Researcher: The target is an alcohol dehydrogenase iron-type/glycerol dehydrogenase GldA domain-containing protein from Bacillales.

Target sequence: MNILFNKKPISVNFIGTDHKLIPSLINALRYNKFTTMNLVHSVERVDLFSSEAILYAKDGNKARIPIF

Starting minibinder: SSEEDELVLIAIAERTEKTLDFLDDVLDEYGELAFVMIEGDKLHIYATKKSYVPKIAKILLKGLKKIDKKAAKEVKKALKKYA

Backbone model:
């Protein structure tokens, strides 16, 4: 599933989760966008778990963020 | 499965610079009410709950009227359905 974030598509892969968690993912991405990370601006793909997301950047870097 | 947790499709907009800019601004402020799927040259706008439709549809209608009239008509229809 491709969702809009920062005017760009992000591919979301649901791992034991579904689309109901997308608002929480967007909030987590937004929080990290303003506090920490050039990685969040380059994210192209996400593995979305119930309590965390694994972010994959275009350059091959990855990060783990909590989902509340 | 709870019906209030089901996604509600509000409208499908064209993927243009103006619609992307507008929807990104809406989601930045009202991100708990809606999200947008990108499928090719289309933007699928969902409310995250049925009860959020009146609020988010009013916001979407105001902006889309000037930049995507066809999508604005769909938003107006959704607003009537769920108001």
């Amino acid at each position: 599933m491709n969702i809009l974030f920062n005017k760009k598509p992000i591919s979301v892969n649901f791992i034991g989760t579904d689309h109901k968690l997308i608002p929480s993912l967007i909030n987590a991405l937004r929080y990290n966008k303003f506090t920490t990370m050039n990685l969040v601006h380059s994210v192209e793909r996400v593995d979305l778990f119930s309590s965390e997301a694994i972010l994959y950047a275009k350059d091959g870097n990855k990060a783990r963020i909590p989902i509340f | 499965s709870s019906e209030e947790d089901e996604l509600v499709l509000i409208a499908i907009a064209e993927r243009t610079e103006k619609t992307l800019d507008f929807l990104d601004d809406v989601l930045d402020e009202y991100g708990e009410l809606a999200f947008v799927m990108i499928e090719g040259d289309k933007l699928h706008i969902y409310a995250t709950k049925k009860s959020y439709v009146p609020k988010i549809a009013k916001i979407l209608l105001k902006g889309l009227k000037k930049i995507d009239k066809k999508a604005a008509k769909e938003v107006k229809k959704a607003l009537k359905k769920y108001a």

All structures and effects here are computed, not measured in experiments.

I only have budget for variants that improve binding. Does changing the binder's L to V at position 20 and I to V at 38 qualify?

Modeller: It qualifies; predicted binding goes up, making this the current lead. Helix position 20 trades the target's L4 for K7. Strand position 38 loses target I3 but keeps L4, P9 and its backbone hydrogen bond with N2. Smaller side chains may fit better, though neither mutation is tested alone.

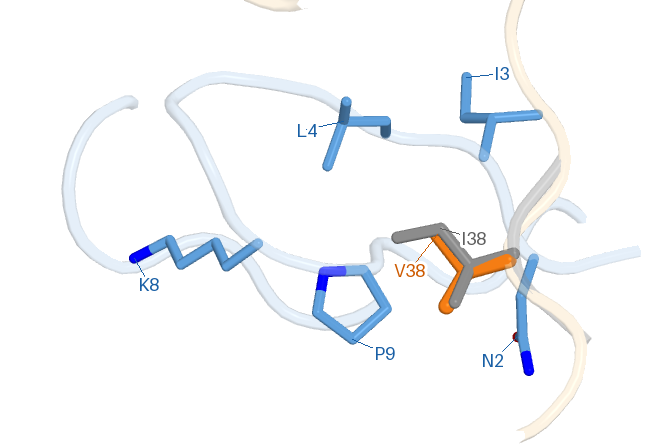
I to V at 38, with the old side chain gray, the new one orange, and target N2, I3, L4 and P9 blue. Throughout, dashed lines are the polar contacts of just the one model drawn; only those that persist from model to model count as bonds in the text.

Researcher: What happens to binding with E to P at position 32 and L to A at 61?

Modeller: It likely stays put, so the current lead stands. Position 32 only grazes target P23, and now N27 too, while 61 has no lasting target contact.

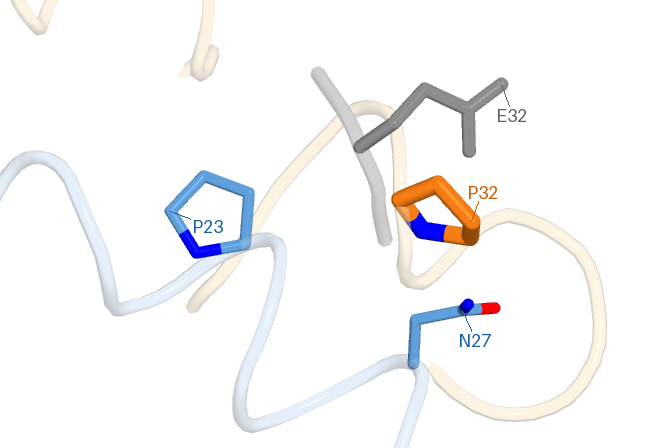
E to P at 32, near target P23 and N27.

Researcher: Is D to V at position 24, with V to I at 36, expected to keep, gain or lose binding?

Modeller: Likely to lose it. Valine rests against target L4 and K7 but cannot reproduce aspartate's hydrogen bonds to the N6 and K7 backbone, a plausible cost. Position 36 keeps its contacts with target L4, while binder D28 loses its backbone bond to target R30.

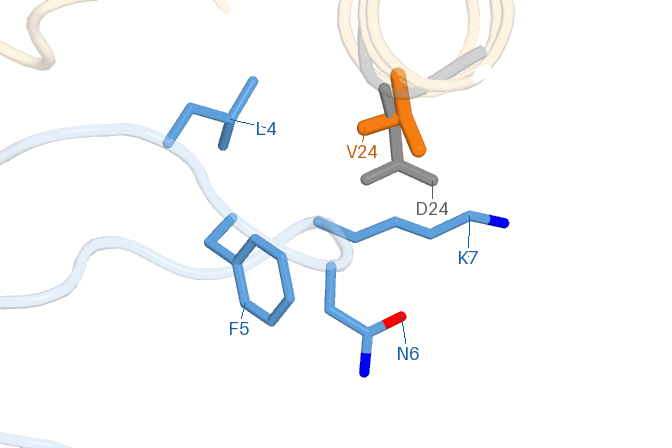
D to V at 24, beside target L4, N6 and K7.

Researcher: Does my budget cover D to I at position 24, L to K at 27, V to I at 36 and M to Y at 37?

Modeller: No; predicted binding falls sharply, and no reliable bound arrangement emerges. The variant removes binder D24's hydrogen-bonding group and alters side chains lying against target L4 and M1, but their effects cannot be separated.

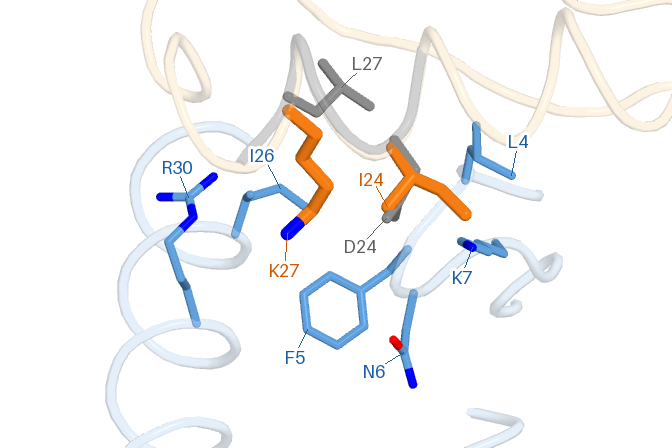
D to I at 24 and L to K at 27, overlaid on the earlier pose near target L4, K7 and R30.

Researcher: What happens with L to P at position 7 and R to V at 15?

Modeller: Binding likely goes down. Proline keeps target H19 and adds K20, and new contacts form elsewhere with target I3, H19 and P23. However, binder positions 15 and 38 lose touch with target P9, and binder D28 loses its backbone bond to target R30. Those losses may outweigh the gains.

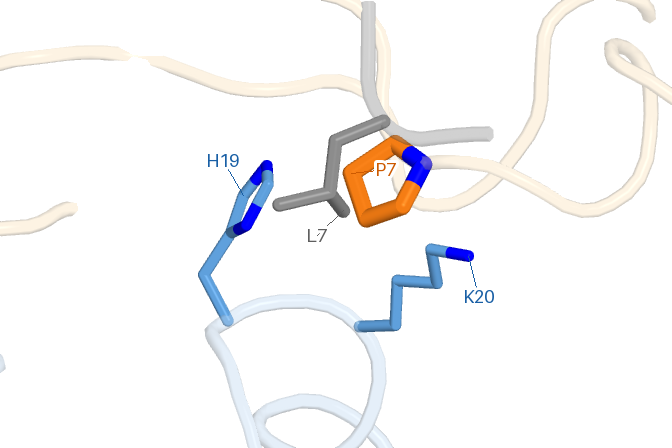
L to P at 7, by target H19 and K20, with the old binder overlaid on the new pose.

Researcher: Should L to G at position 27, with D to T at 28, keep, gain or lose binding?

Modeller: Likely keep it, leaving the current lead unchanged. Glycine gives up packing against target L4 and a backbone bond to R30. Threonine loses the salt bridge to target R30 but packs there and retains its own backbone bond. The salt bridge appears dispensable.

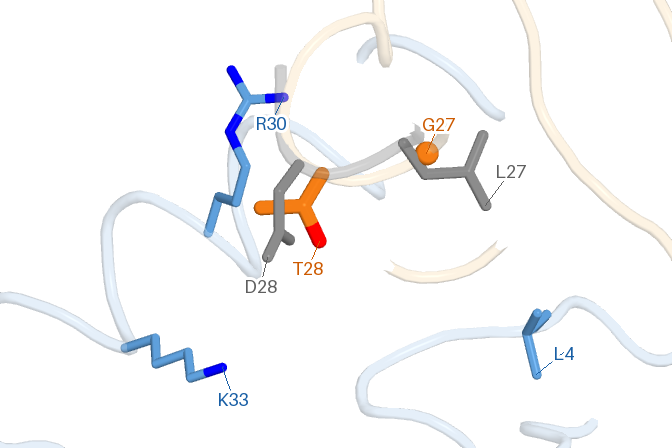
L to G at 27 and D to T at 28, near target L4, R30 and K33.

Researcher: Does V to I at position 20, with S to K at 51, qualify as an improvement?

Modeller: It doesn't; predicted binding is flat. Isoleucine meets target K7 as valine does, and position 51 stays off the interface.

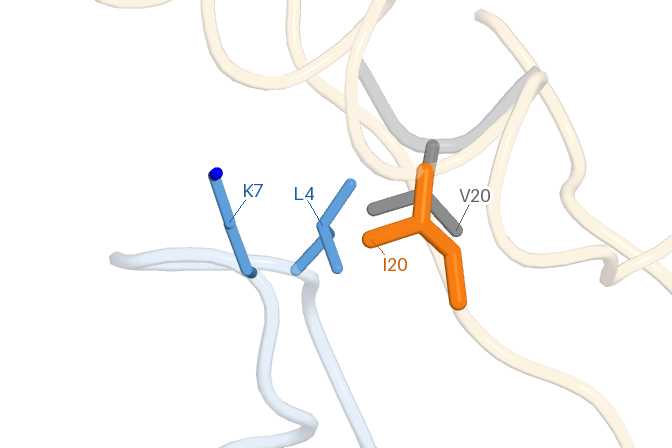
V to I at 20, beside target L4 and K7.

Researcher: How does binding respond to D to Q at position 5 and T to M at 48?

Modeller: It likely stays put, so neither is kept. Position 5 loses only a faint contact with target K20, and methionine takes over threonine's contact with target P23.

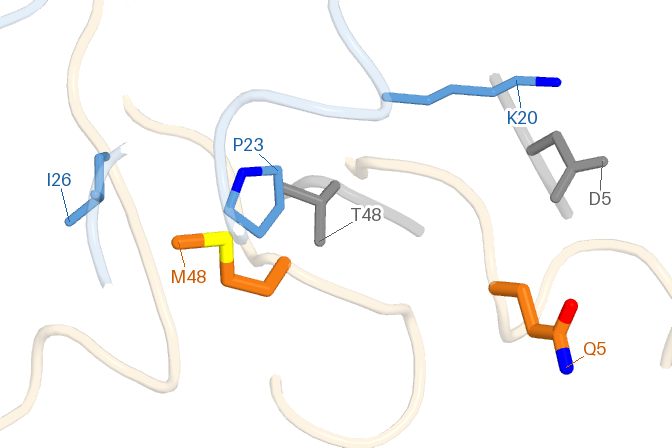
D to Q at 5 and T to M at 48, near target K20 and P23.

Researcher: Would you expect L to Y at position 7, with D to L at 24, to keep, gain or lose binding?

Modeller: Likely lose it. Tyrosine adds a hydrogen bond to target H19, and leucine lies along target L4 through K7. But aspartate's bonds to the target backbone disappear again, suggesting that hydrophobic packing is a poor substitute.

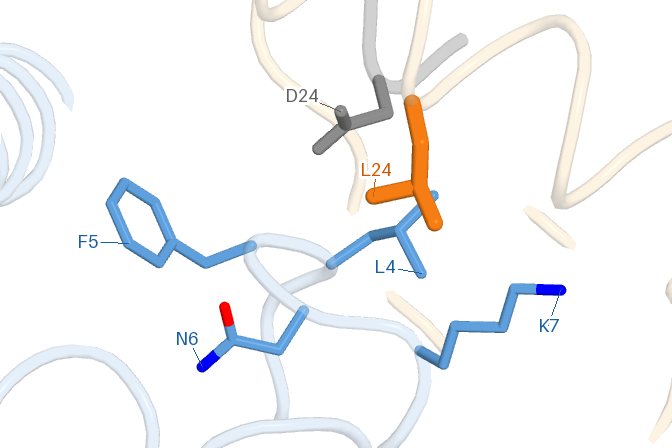
D to L at 24, beside target L4, F5, N6 and K7.

Researcher: Is S to W at position 1, with L to W at 23, worth my budget?

Modeller: No; predicted binding drops. Position 1 loses its light touch on target K20, and 23 still only skims target L4. These contacts do not explain the decline.

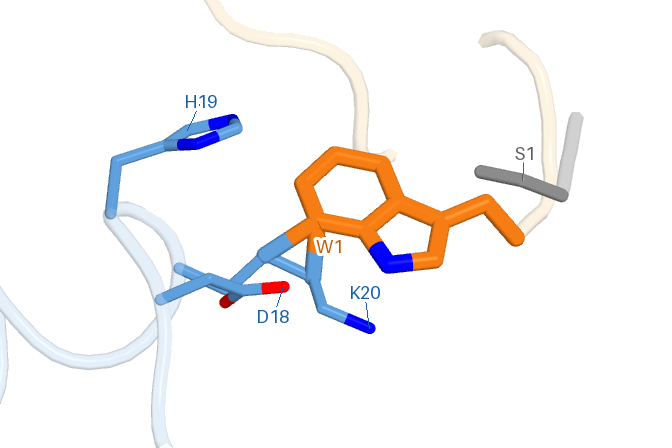
S to W at 1, with target D18, H19 and K20.

Researcher: What happens with L to I at position 7, D to E at 21, and D to P at both 24 and 28?

Modeller: Binding likely goes down, and the binder shifts. Position 7 adds target K20, and 21 keeps its salt bridge to target K7, but the prolines lose the hydrogen bonds to target N6, K7 and R30, along with the R30 salt bridge. They may also distort the helix. New bonds from binder D25 to target K7 and binder Y30 to target L4 apparently cannot compensate.

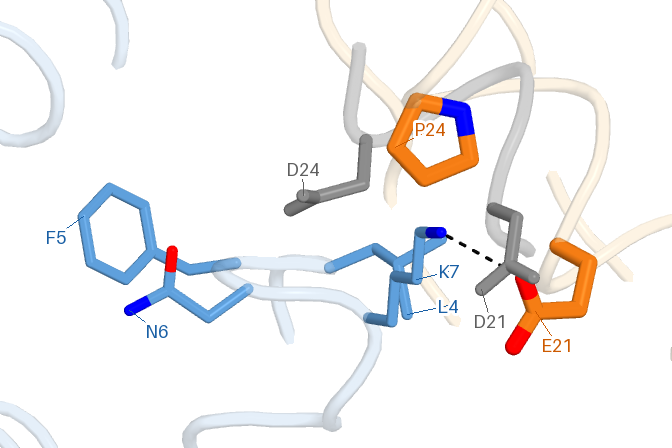
D to P at 24 and D to E at 21, near target L4, N6 and K7.

Researcher: Is binding kept, gained or lost with L to P at position 7, Y to K at 46, T to A at 48 and L to I at 60?

Modeller: Likely gained; this becomes the current lead. On the target's helix, proline adds K20 to its H19 contact, lysine brushes H19, and alanine still covers P23. Position 60 stays off the interface. Binder E6 gains a hydrogen bond to target H19, and binder F35 reaches target P23, suggesting better seating. The same proline appears in an earlier losing variant, so credit belongs to the combination.

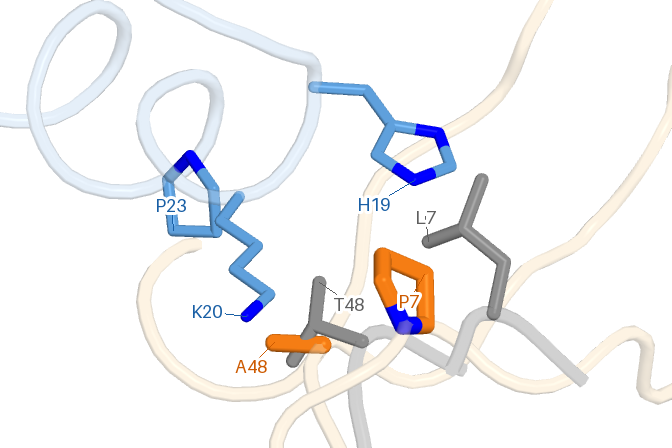
L to P at 7 and T to A at 48, by target H19, K20 and P23.

Researcher: Do I to E at position 12, V to L at 20, V to I at 38 and K to Y at 46 together qualify for my budget?

Modeller: They don't; predicted binding goes down. Position 20 returns from target K7 to L4, 38 regains target I3, and 12 remains out of contact. Binder Y46 and M37 settle against target H19, while binder E6 loses its hydrogen bond there. That loss, or undoing the valines, may be responsible.

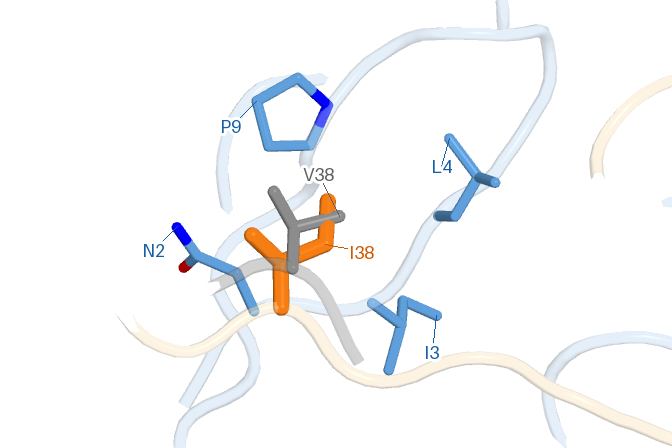
V to I at 38, beside target N2, I3, L4 and P9.

Researcher: What happens with M to V at position 37 and D to G at 41?

Modeller: Binding likely goes up, and this is now the current lead. The contacts offer no clear reason: 37 still lies against target M1, and 41 has no stable target contact. Valine favors strands and glycine suits turns, so the pair may support the binder's shape.

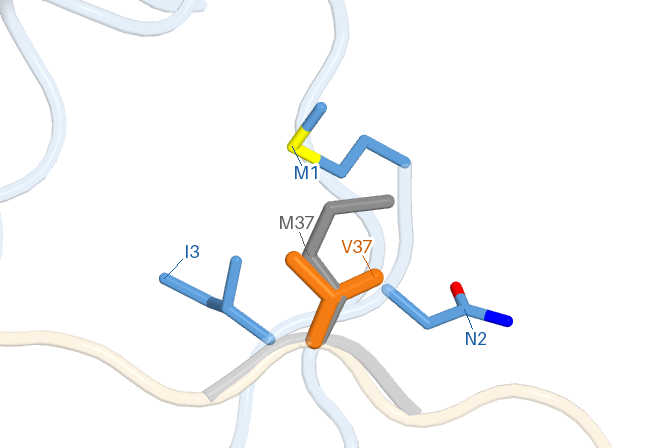
M to V at 37, beside target M1, N2 and I3.

Researcher: Should I expect G to L at position 31, with V to F at 37, to keep, gain or lose binding?

Modeller: Likely lose a great deal. Leucine presses against target N27 and R30, which glycine only grazes. Phenylalanine reaches target I3 as well as M1, and binder R15 meets target P9. Added contacts do not explain a loss, though the extra bulk may crowd the interface.

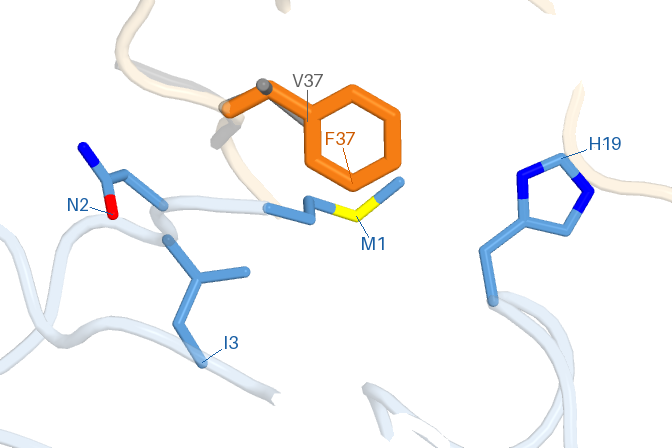
V to F at 37, near target M1, I3 and H19.

Researcher: Should I spend on P to F at position 7, F to K at 35, G to K at 40 and L to I at 43?

Modeller: No; predicted binding falls steeply, and the binder cannot be placed with confidence. Putting a charge where binder F35 covers the target's nonpolar I22 and P23 is a plausible cause. Binder P7, against target H19 and K20, is also replaced, while 40 and 43 have no steady target contacts to lose.

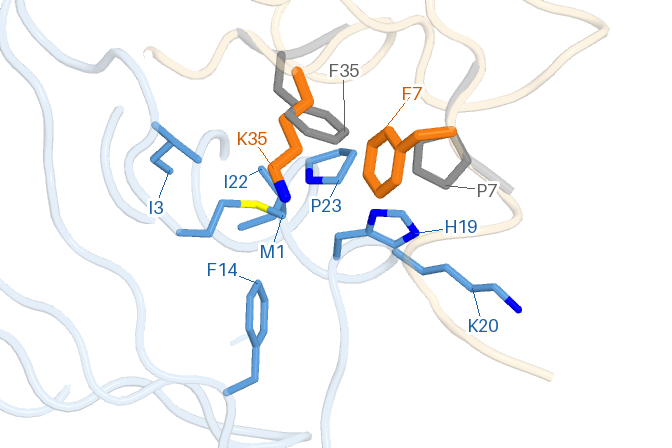
F to K at 35 and P to F at 7, overlaid on the earlier pose by target H19, K20, I22 and P23.

Researcher: What happens with E to L at both positions 6 and 32?

Modeller: Binding likely stays put, as does the current lead. Position 6 still touches target K20 but loses that salt bridge and its hydrogen bond to target H19. Packing of 32 against target N27, and a salt bridge from binder D28 to target R30, may offset this.

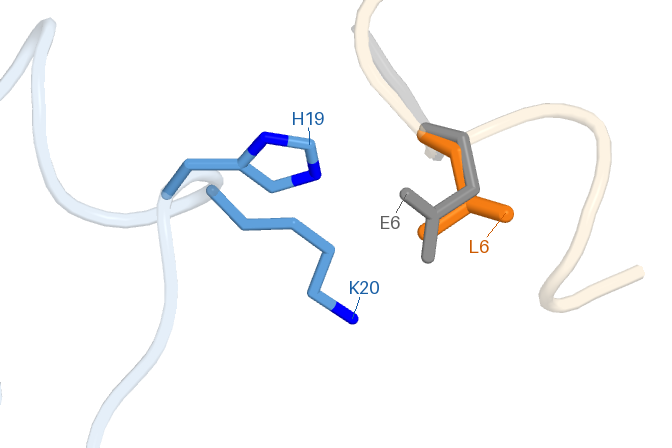
E to L at 6, beside target H19 and K20.

Researcher: Does a variant with D to E at position 5, F to S at 35, V to D at 37 and V to I at 38 keep, gain or lose binding?

Modeller: It likely loses heavily, with no dependable bound structure. In the current lead, 5 only brushes target K20 and 38 pairs with target N2. The likelier culprits are 35 and 37, where polar side chains replace those covering target I22, P23 and M1.

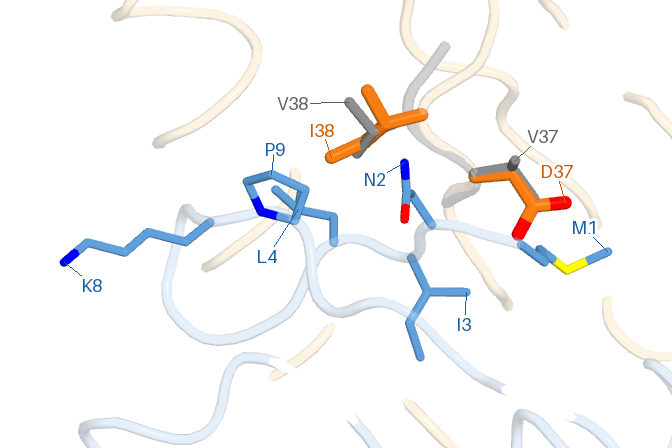
V to I at 38 and V to D at 37, overlaid on the earlier pose near target M1, N2, L4 and P9.

Researcher: Which design is best overall?

Modeller: The current lead, predicted to bind far better than the start. It carries L to P at 7, L to V at 20, M to V at 37, I to V at 38, D to G at 41, Y to K at 46, T to A at 48 and L to I at 60.

Final sequence: SSEEDEPVLIAIAERTEKTVDFLDDVLDEYGELAFVVVEGGKLHIKAAKKSYVPKIAKIILKGLKKIDKKAAKEVKKALKKYA

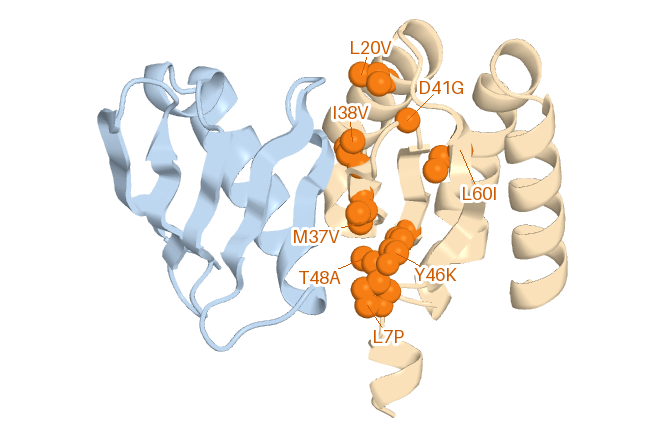
The final complex, with the target pale blue, the binder pale orange and side chains that differ from the start as orange spheres.

Researcher: What does this target want from a binder?

Modeller: The predictions favor compact valines at binder positions 36 to 38, pairing with the target backbone at N2 and L4 and covering its M1, L4 and P9. They favor aspartate at 24 for hydrogen bonds to the backbone of target N6 and K7, with an acid at 21 and valine or isoleucine at 20 also meeting K7. Along the target's helix, they favor a hydrophobic ring at 35 against I22 and P23. Binder E6, P7, D28 and A48 also contact that helix, but 6, 28 and 48 tolerate some substitution.

The predictions argue against nonpolar residues at 24, polar ones at 35, aromatics or an acid at 37, and prolines at 24 and 28. Each warning is an inference from variants carrying several mutations.